The target is a recombinase family protein from an unclassified Virgibacillus, possibly a single domain of it.

Target sequence: MKCVAYVRTASKNNEVALTKQMEMIKEFISEKNWKLDSVYTDVESGVKVNENLHKMIEDAQKGKIDVIVAADTTRILRTKEMANVLGKLYELNKVHLITVDNRINTFLNDDITVLNVYAYLNECEAKVMSQRIKDGKRFKKQKS

Starting nanobody, numbered sequentially rather than by an antibody scheme: EVQLVESGGGLVQAGGSLRLSCVASGIDIGSNSMAWYRQPPGNERDWVATIIGIIEAYADSVKGRFTVSRDNAKNTLYLQMNSLEPEDTATYYCWDQTNGIWGQGTLVTVSS

Structure prediction before any mutation:
């Protein structure tokens, strides 16, 4: 079974956040007696946003991935687009998704509409945070 | 240089159809993650459809009505839009997710 990790940080110099995600994922995978085949890493402030998420999806559709492990839903289910794409990967190729926080586990619950629920919640939280930043920085911050 | 040029927008009656085209240069469209977004008047840009390899994914509001496709020989991404409704009125954008490049957009207006 080909198991991969997806890790992500919003800040380019946050190696602590990436290390914590990897430690959580490696411990989780070890408890299941799985082997970690590869790791896909994204930093939001890079030139190509979500470059490695999209590469992971391409590898998955080619049959190179059986299960994707992320620390929590905010790392991988950030948009309704990603929920729908990952749902299609499960439907067509049986590519499973697990979060270490146990909110998503497609081995235990095959109703992938839950992916859309978490994507919606995560989009709403991002909008609230973006508005608070704008309210605090009246003259400079550009919305991205 | 990577460029994306959309075309095929226009005015159409509710219930009608349009096909949008996005011609790419400087990239091989068949190797990239490509998407369509739309921006309704006075609103934020919203996701419509994505194509990655053979995977096609659609927003719930357009499922069953819109189809994304590509012709690799013409290096062109398409959006076939059927059963159009006034709420589909927007500027439609082609998005190369791999390179982070947007097209200039093409306006679609659906009248009652």
């Amino acid at each position: 079974m080909k198991c991969v990790a997806y890790v992500r940080t919003a800040s380019k110099n946050n190696e602590v956040a990436l290390t914590k995600q990897m430690e959580m994922i490696k411990e989780f995978i070890s408890e299941k007696n799985w082997k970690l085949d590869s790791v896909y890493t994204d930093v939001e402030s890079g030139v190509k946003v979500n470059e490695n998420l999209h590469k992971m999806i391409e590898d998955a559709q080619k049959g190179k991935i059986d299960v994707i492990v992320a620390a929590d839903t905010t790392r991988i289910l950030r948009t309704k687009e990603m929920a729908n794409v990952l749902g299609k990967l499960y439907e067509l190729n049986k590519v499973h998704l697990i979060t270490v926080d146990n909110r998503i586990n497609t081995f235990l619950n095959d109703d992938i509409t839950v992916l859309n629920v978490y994507a919606y919640l995560n989009e709403c939280e991002a909008k609230v945070m973006s508005q608070r930043i704008k309210d605090g920085k009246r003259f400079k911050k550009q919305k991205s | 240089e990577v460029q994306l040029v959309e075309s095929g927008g226009g005015l159409v009656q509710a219930g009608g159809s349009l096909r949008l085209s996005c011609v790419a240069s400087g990239i091989d469209i068949g190797s990239n993650s490509m998407a369509w977004y739309r921006q309704p008047p006075g609103n934020e840009r919203d996701w419509v459809a994505t194509i990655i390899g053979i995977i096609e994914a659609y927003a719930d509001s357009v499922k069953g009505r819109f189809t994304v496709s590509r012709d690799n020989a013409k290096n062109t991404l398409y959006l076939q839009m059927n059963s159009l409704e006034p709420e589909d009125t927007a500027t439609y954008y082609c998005w190369d997710q791999t390179n982070g490049i947007w097209g200039q957009g093409t306006l679609v207006t659906v009248s009652s």

All structures and effects on binding described here come from computation, not from experiment.

## Variant 1: I54T

The replacement I54T, in the binder's CDR2 loop, makes predicted binding much weaker. Ile54 forms a backbone hydrogen bond to target Gln61, whereas the variant has no reliable bound arrangement. Threonine has the same backbone groups, so that bond does not explain the loss. The larger, nonpolar side chain may help shape the loop.

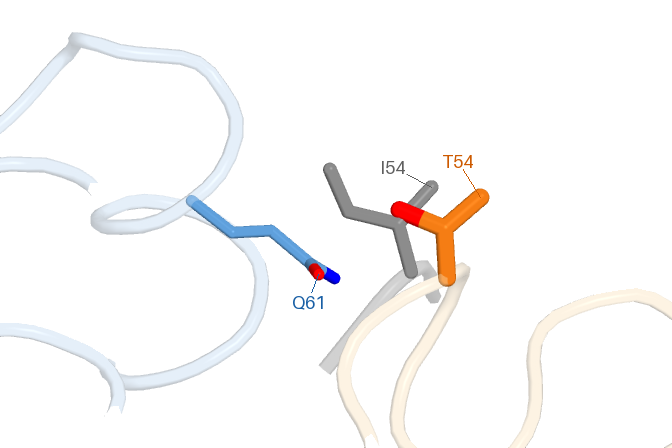
I54T laid onto the earlier design's pose near target Gln61, with the old side chain gray, the new one orange and target residues blue. Here and below, any dashes link polar atoms that lie close in one sampled model; the text counts only contacts that most of the models share.

## Variant 2: A57K

Predicted binding is also far weaker with A57K. Binder Ala57, in CDR2, rests against Asn84 and Val85 of a target helix, and with lysine the complex cannot be modelled confidently. A site that suits a methyl group probably has little room for a long, charged chain.

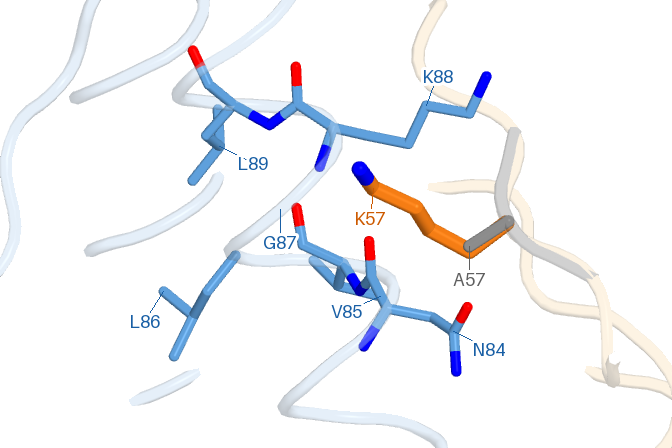
A57K superimposed on the earlier pose, beside target residues Asn84 through Leu89.

## Variant 3: G53R

G53R leads to much weaker predicted binding. Gly53 of the binder's CDR2 only grazes target Gln61, and no dependable placement emerges for the arginine variant. Glycine allows tight turns that other residues adopt with difficulty, so the replacement may distort the loop.

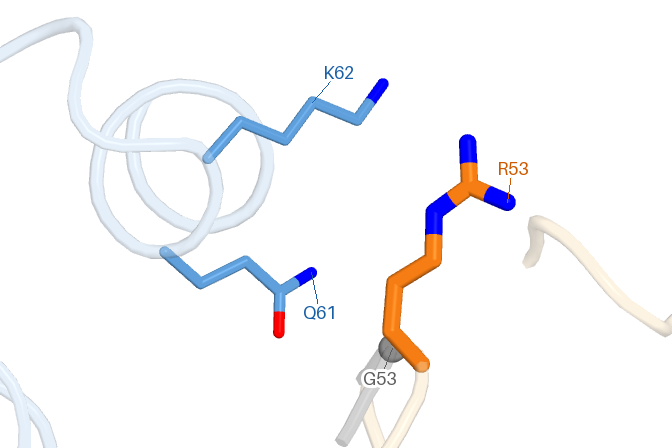
G53R overlaid on the earlier pose, with target Gln61 and Lys62.

## Variant 4: Y58M

With Y58M, predicted binding is essentially unchanged. Binder Tyr58, at the end of CDR2, makes only marginal contact with target Asn84, and methionine does the same. The aromatic ring and hydroxyl appear dispensable, but without a gain the starting design remains the best design so far.

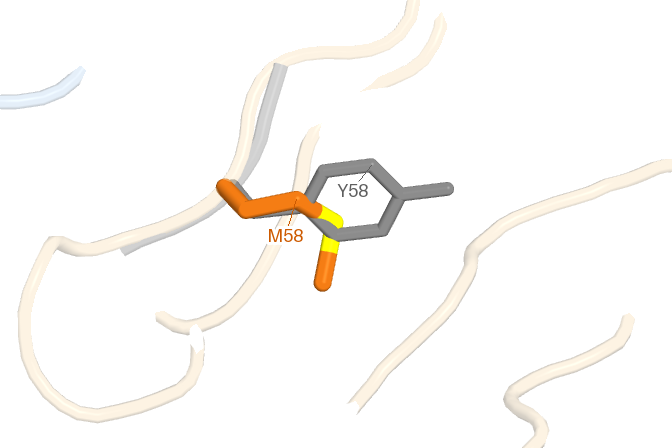
Y58M in close-up, with no target residue near enough to be drawn.

## Variant 5: I54H

Under the replacement I54H, predicted binding is much weaker. The backbone hydrogen bond from binder Ile54 to target Gln61 gives way to an uncertain complex. Histidine differs from threonine in size and shape, but both are polar, which suggests that this position needs isoleucine's hydrophobic character.

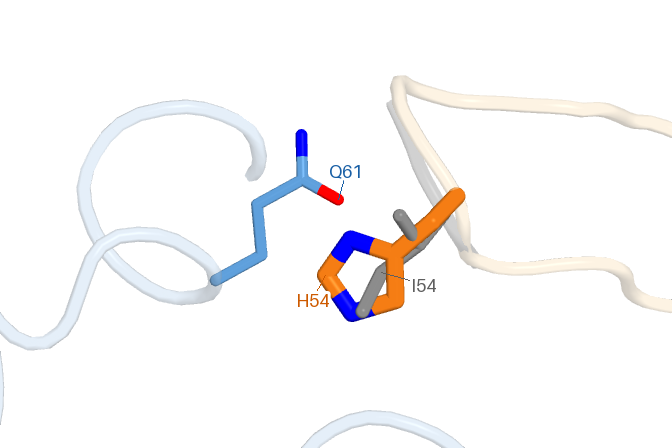
I54H placed on the earlier pose, next to target Gln61.

## Variant 6: Y58R

Y58R gives far weaker predicted binding. Binder Tyr58 scarcely reaches target Asn84, yet with arginine the nanobody has no convincing position on the target. So small a contact cannot account for the result. Since neutral methionine is tolerated, the positive charge may be the difficulty.

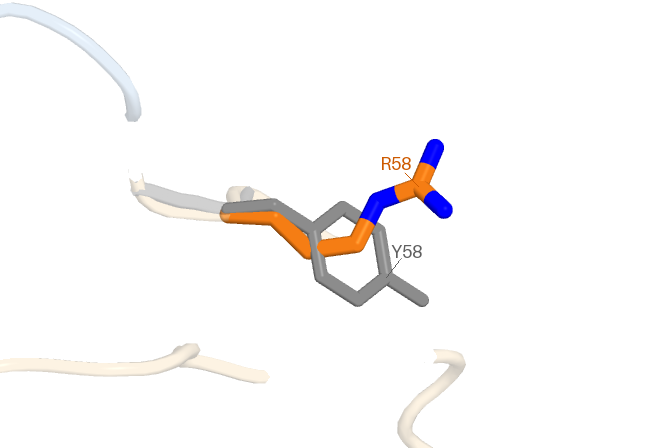
Y58R laid onto the earlier pose, with no target residue close enough to show.

## Variant 7: I55L

Predicted binding is stronger with I55L. Binder Ile55, in CDR2, packs against target Gln61, Lys88 and Leu89. Leucine keeps these contacts, reaches target Val85 as well, and in this model makes a backbone hydrogen bond to Gln61. Moving the branch one carbon farther from the backbone probably improves the fit against this largely nonpolar patch. The variant becomes the best design so far, and Leu55 is carried forward.

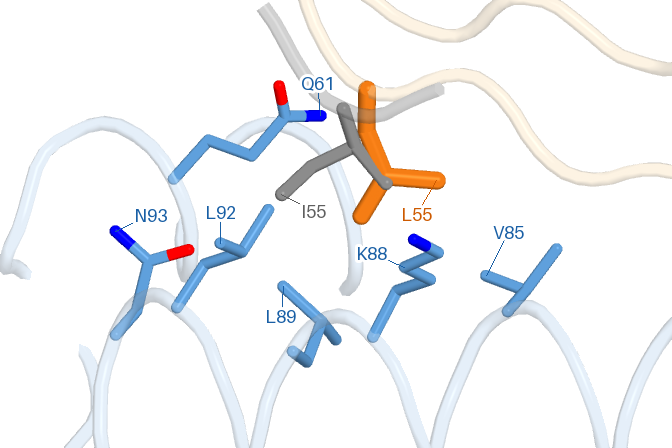
I55L among target Gln61, Val85, Lys88, Leu89, Leu92 and Asn93.

## Variant 8: I54T

I54T, now made alongside Leu55, again leaves predicted binding much weaker. Binder Ile54 still hydrogen-bonds through its backbone to target Gln61, while the threonine variant cannot be placed reliably. Better packing next door evidently does not make up for whatever the isoleucine side chain supplies.

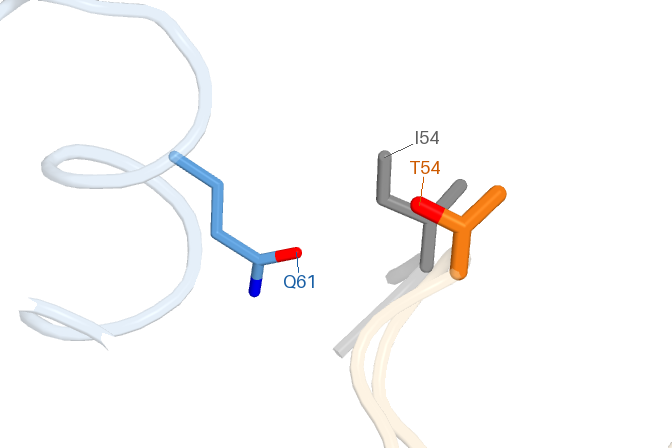
I54T superimposed on the earlier design's pose, near target Gln61.

## Variant 9: L55T

The L55T variant has far weaker predicted binding. Binder Leu55 lies against target Gln61, Val85, Lys88 and Leu89, and with threonine no trustworthy complex is found. Threonine is branched like the original isoleucine, but is shorter and carries a hydroxyl, so it probably covers the nonpolar surface poorly.

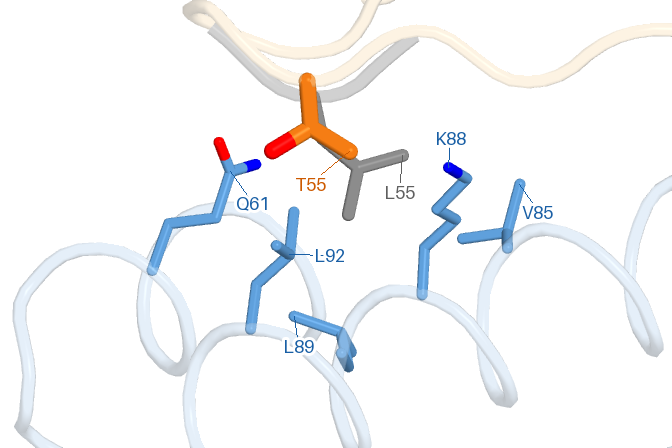
L55T overlaid on the earlier pose, with target Gln61, Val85, Lys88, Leu89 and Leu92.

## Variant 10: Q97H

Q97H, in the binder's CDR3, makes predicted binding stronger. In the best design so far, Gln97 hydrogen-bonds to target His54 and Glu81 and packs against His54. Histidine preserves all of these interactions, and binder Thr50 gains a contact with target Val85. The rigid ring may hold the same bonding pattern with less flexibility than glutamine, although the contacts alone do not establish this. His97 joins Leu55 in the new best design so far.

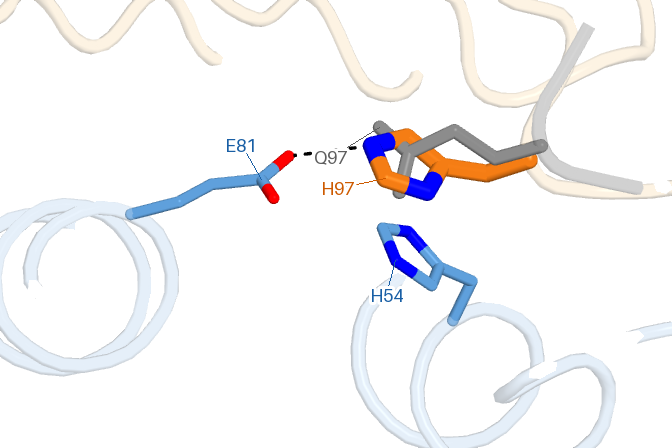
Q97H beside target His54 and Glu81.

## Variant 11: G53E

Predicted binding is weaker with G53E. Where binder Gly53 only brushes target Gln61, glutamate packs against it, but also brings a negative charge close to target Glu58. Repulsion, perhaps together with the loss of glycine's backbone freedom, seems to outweigh the added contact.

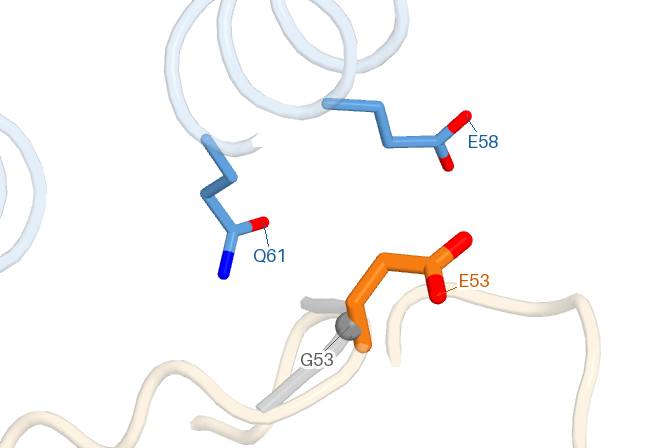
G53E with target Glu58 and Gln61.

## Variant 12: H97L

H97L results in much weaker predicted binding. Leucine still packs against target His54, but cannot make the hydrogen bonds that binder His97 forms with His54 and target Glu81. Binder Ser33 also loses its packing against His54. As glutamine and histidine both serve here, the position appears to need a polar side chain that can bond to these partners.

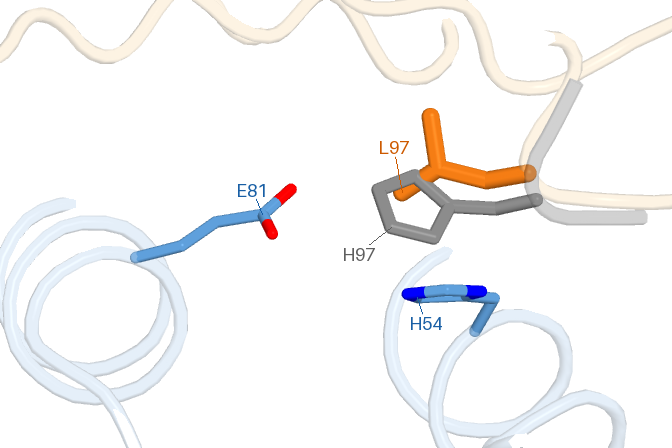
H97L next to target His54 and Glu81.

## Variant 13: L55E

With L55E, predicted binding is far weaker. The packing of binder Leu55 against target Gln61, Val85, Lys88 and Leu89 gives way to a complex too uncertain to interpret. Glutamate could in principle pair with Lys88, but burying a charge beside valine and leucine is costly. Together with the threonine result, this points to a hydrophobic site.

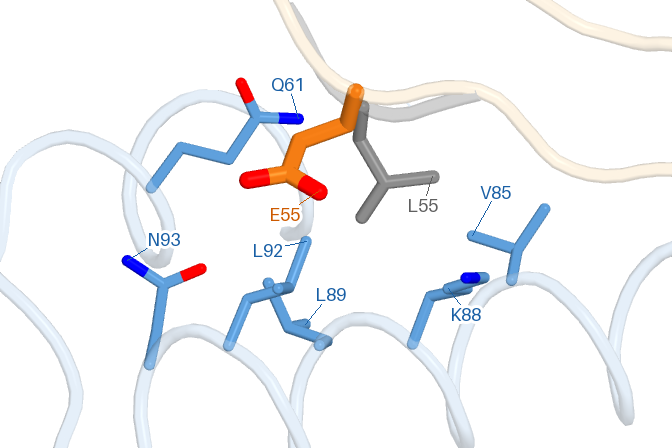
L55E laid onto the earlier pose, among target Gln61, Val85, Lys88, Leu89, Leu92 and Asn93.

## Variant 14: G53S

The replacement G53S makes predicted binding weaker. Serine, like glycine, hardly meets target Gln61, and the losses appear elsewhere. Binder Ser33 and His97 give up hydrogen bonds to target Glu58 and His54, respectively, and binder Thr50 no longer packs against target Val85. Since arginine, glutamate and even this small, neutral residue all fare worse, the loop probably depends on glycine itself.

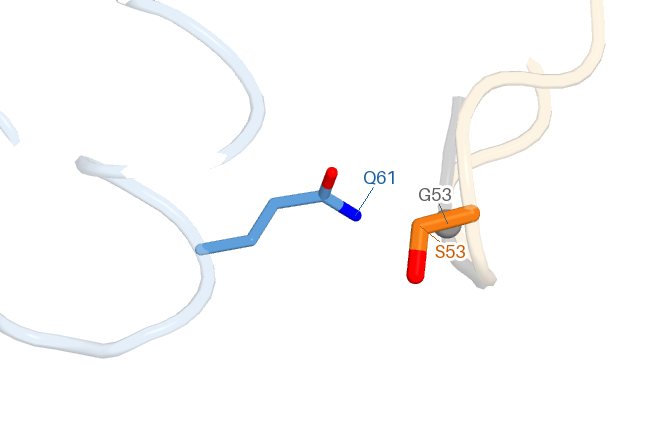
G53S near target Gln61.

## Variant 15: A57M

Predicted binding is much weaker for A57M. Binder Ala57 fits against target Asn84 and Val85, while the methionine variant yields no credible bound structure. Methionine is uncharged yet fares as poorly as lysine, so size is the likelier problem for both.

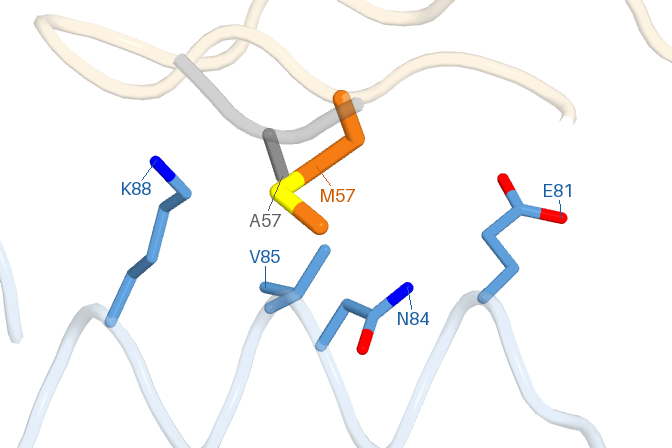
A57M with target Glu81, Asn84, Val85 and Lys88.

## Variant 16: S31I

S31I, in the binder's CDR1, gives weaker predicted binding. Serine and isoleucine both make only glancing contact with target Glu58, so the contacts leave the difference unexplained. A nonpolar side chain may simply be ill suited to the edge of the interface near a charged residue.

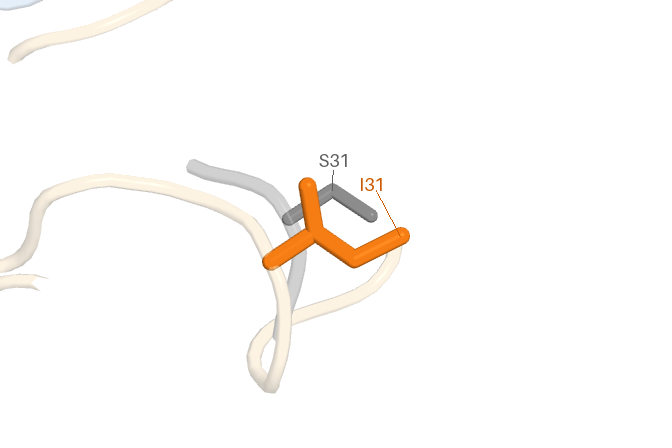
S31I in close-up, with no target residue within drawing range.

## The resulting design

The best design overall is variant 10, which carries I55L and Q97H. Its predicted binding is much stronger than that of the starting nanobody, although the modelled interface is only moderately certain.

Final sequence: EVQLVESGGGLVQAGGSLRLSCVASGIDIGSNSMAWYRQPPGNERDWVATIIGILEAYADSVKGRFTVSRDNAKNTLYLQMNSLEPEDTATYYCWDHTNGIWGQGTLVTVSS

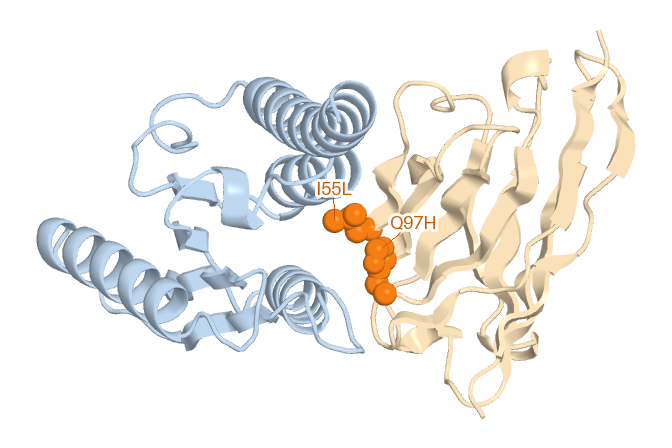
The whole final complex, with the target pale blue, the binder pale orange and the side chains that differ from the start as orange spheres.

## What this target asks of a binder

The predictions favor a closely fitting, hydrophobic CDR2. Binder Ile52 packs against target Ile57, Glu58 and Val85, while Leu55 covers target Gln61, Val85, Lys88 and Leu89. Leucine does better at position 55 than isoleucine, and much better than threonine or glutamate. The backbones of binder Ile52 and Ile54 hydrogen-bond to target Gln61, and this stretch does best with glycine at 53 and isoleucine at 54. Position 57 favors a side chain as small as alanine against target Asn84 and Val85.

The predictions also favor polar partners for target Glu81 and His54. Binder His97 hydrogen-bonds to both, and does better than glutamine. Binder Tyr37 and Thr50 also bond to Glu81, and Ser33 bonds to target His54 and Glu58. From the framework, Asp46 forms a salt bridge with target Lys80, and Trp47 packs against Lys80, Glu81 and Asn84. Residues 33, 37, 46, 47, 50 and 52 are never varied, so their roles rest on the modelled structure alone.

The changes to avoid, by these predictions, are an added side chain at binder position 53, polar residues at 54 or 55, long ones at 57 and a purely nonpolar one at 97. Even the periphery has limits: position 58 accepts methionine but not arginine, and position 31 prefers serine to isoleucine.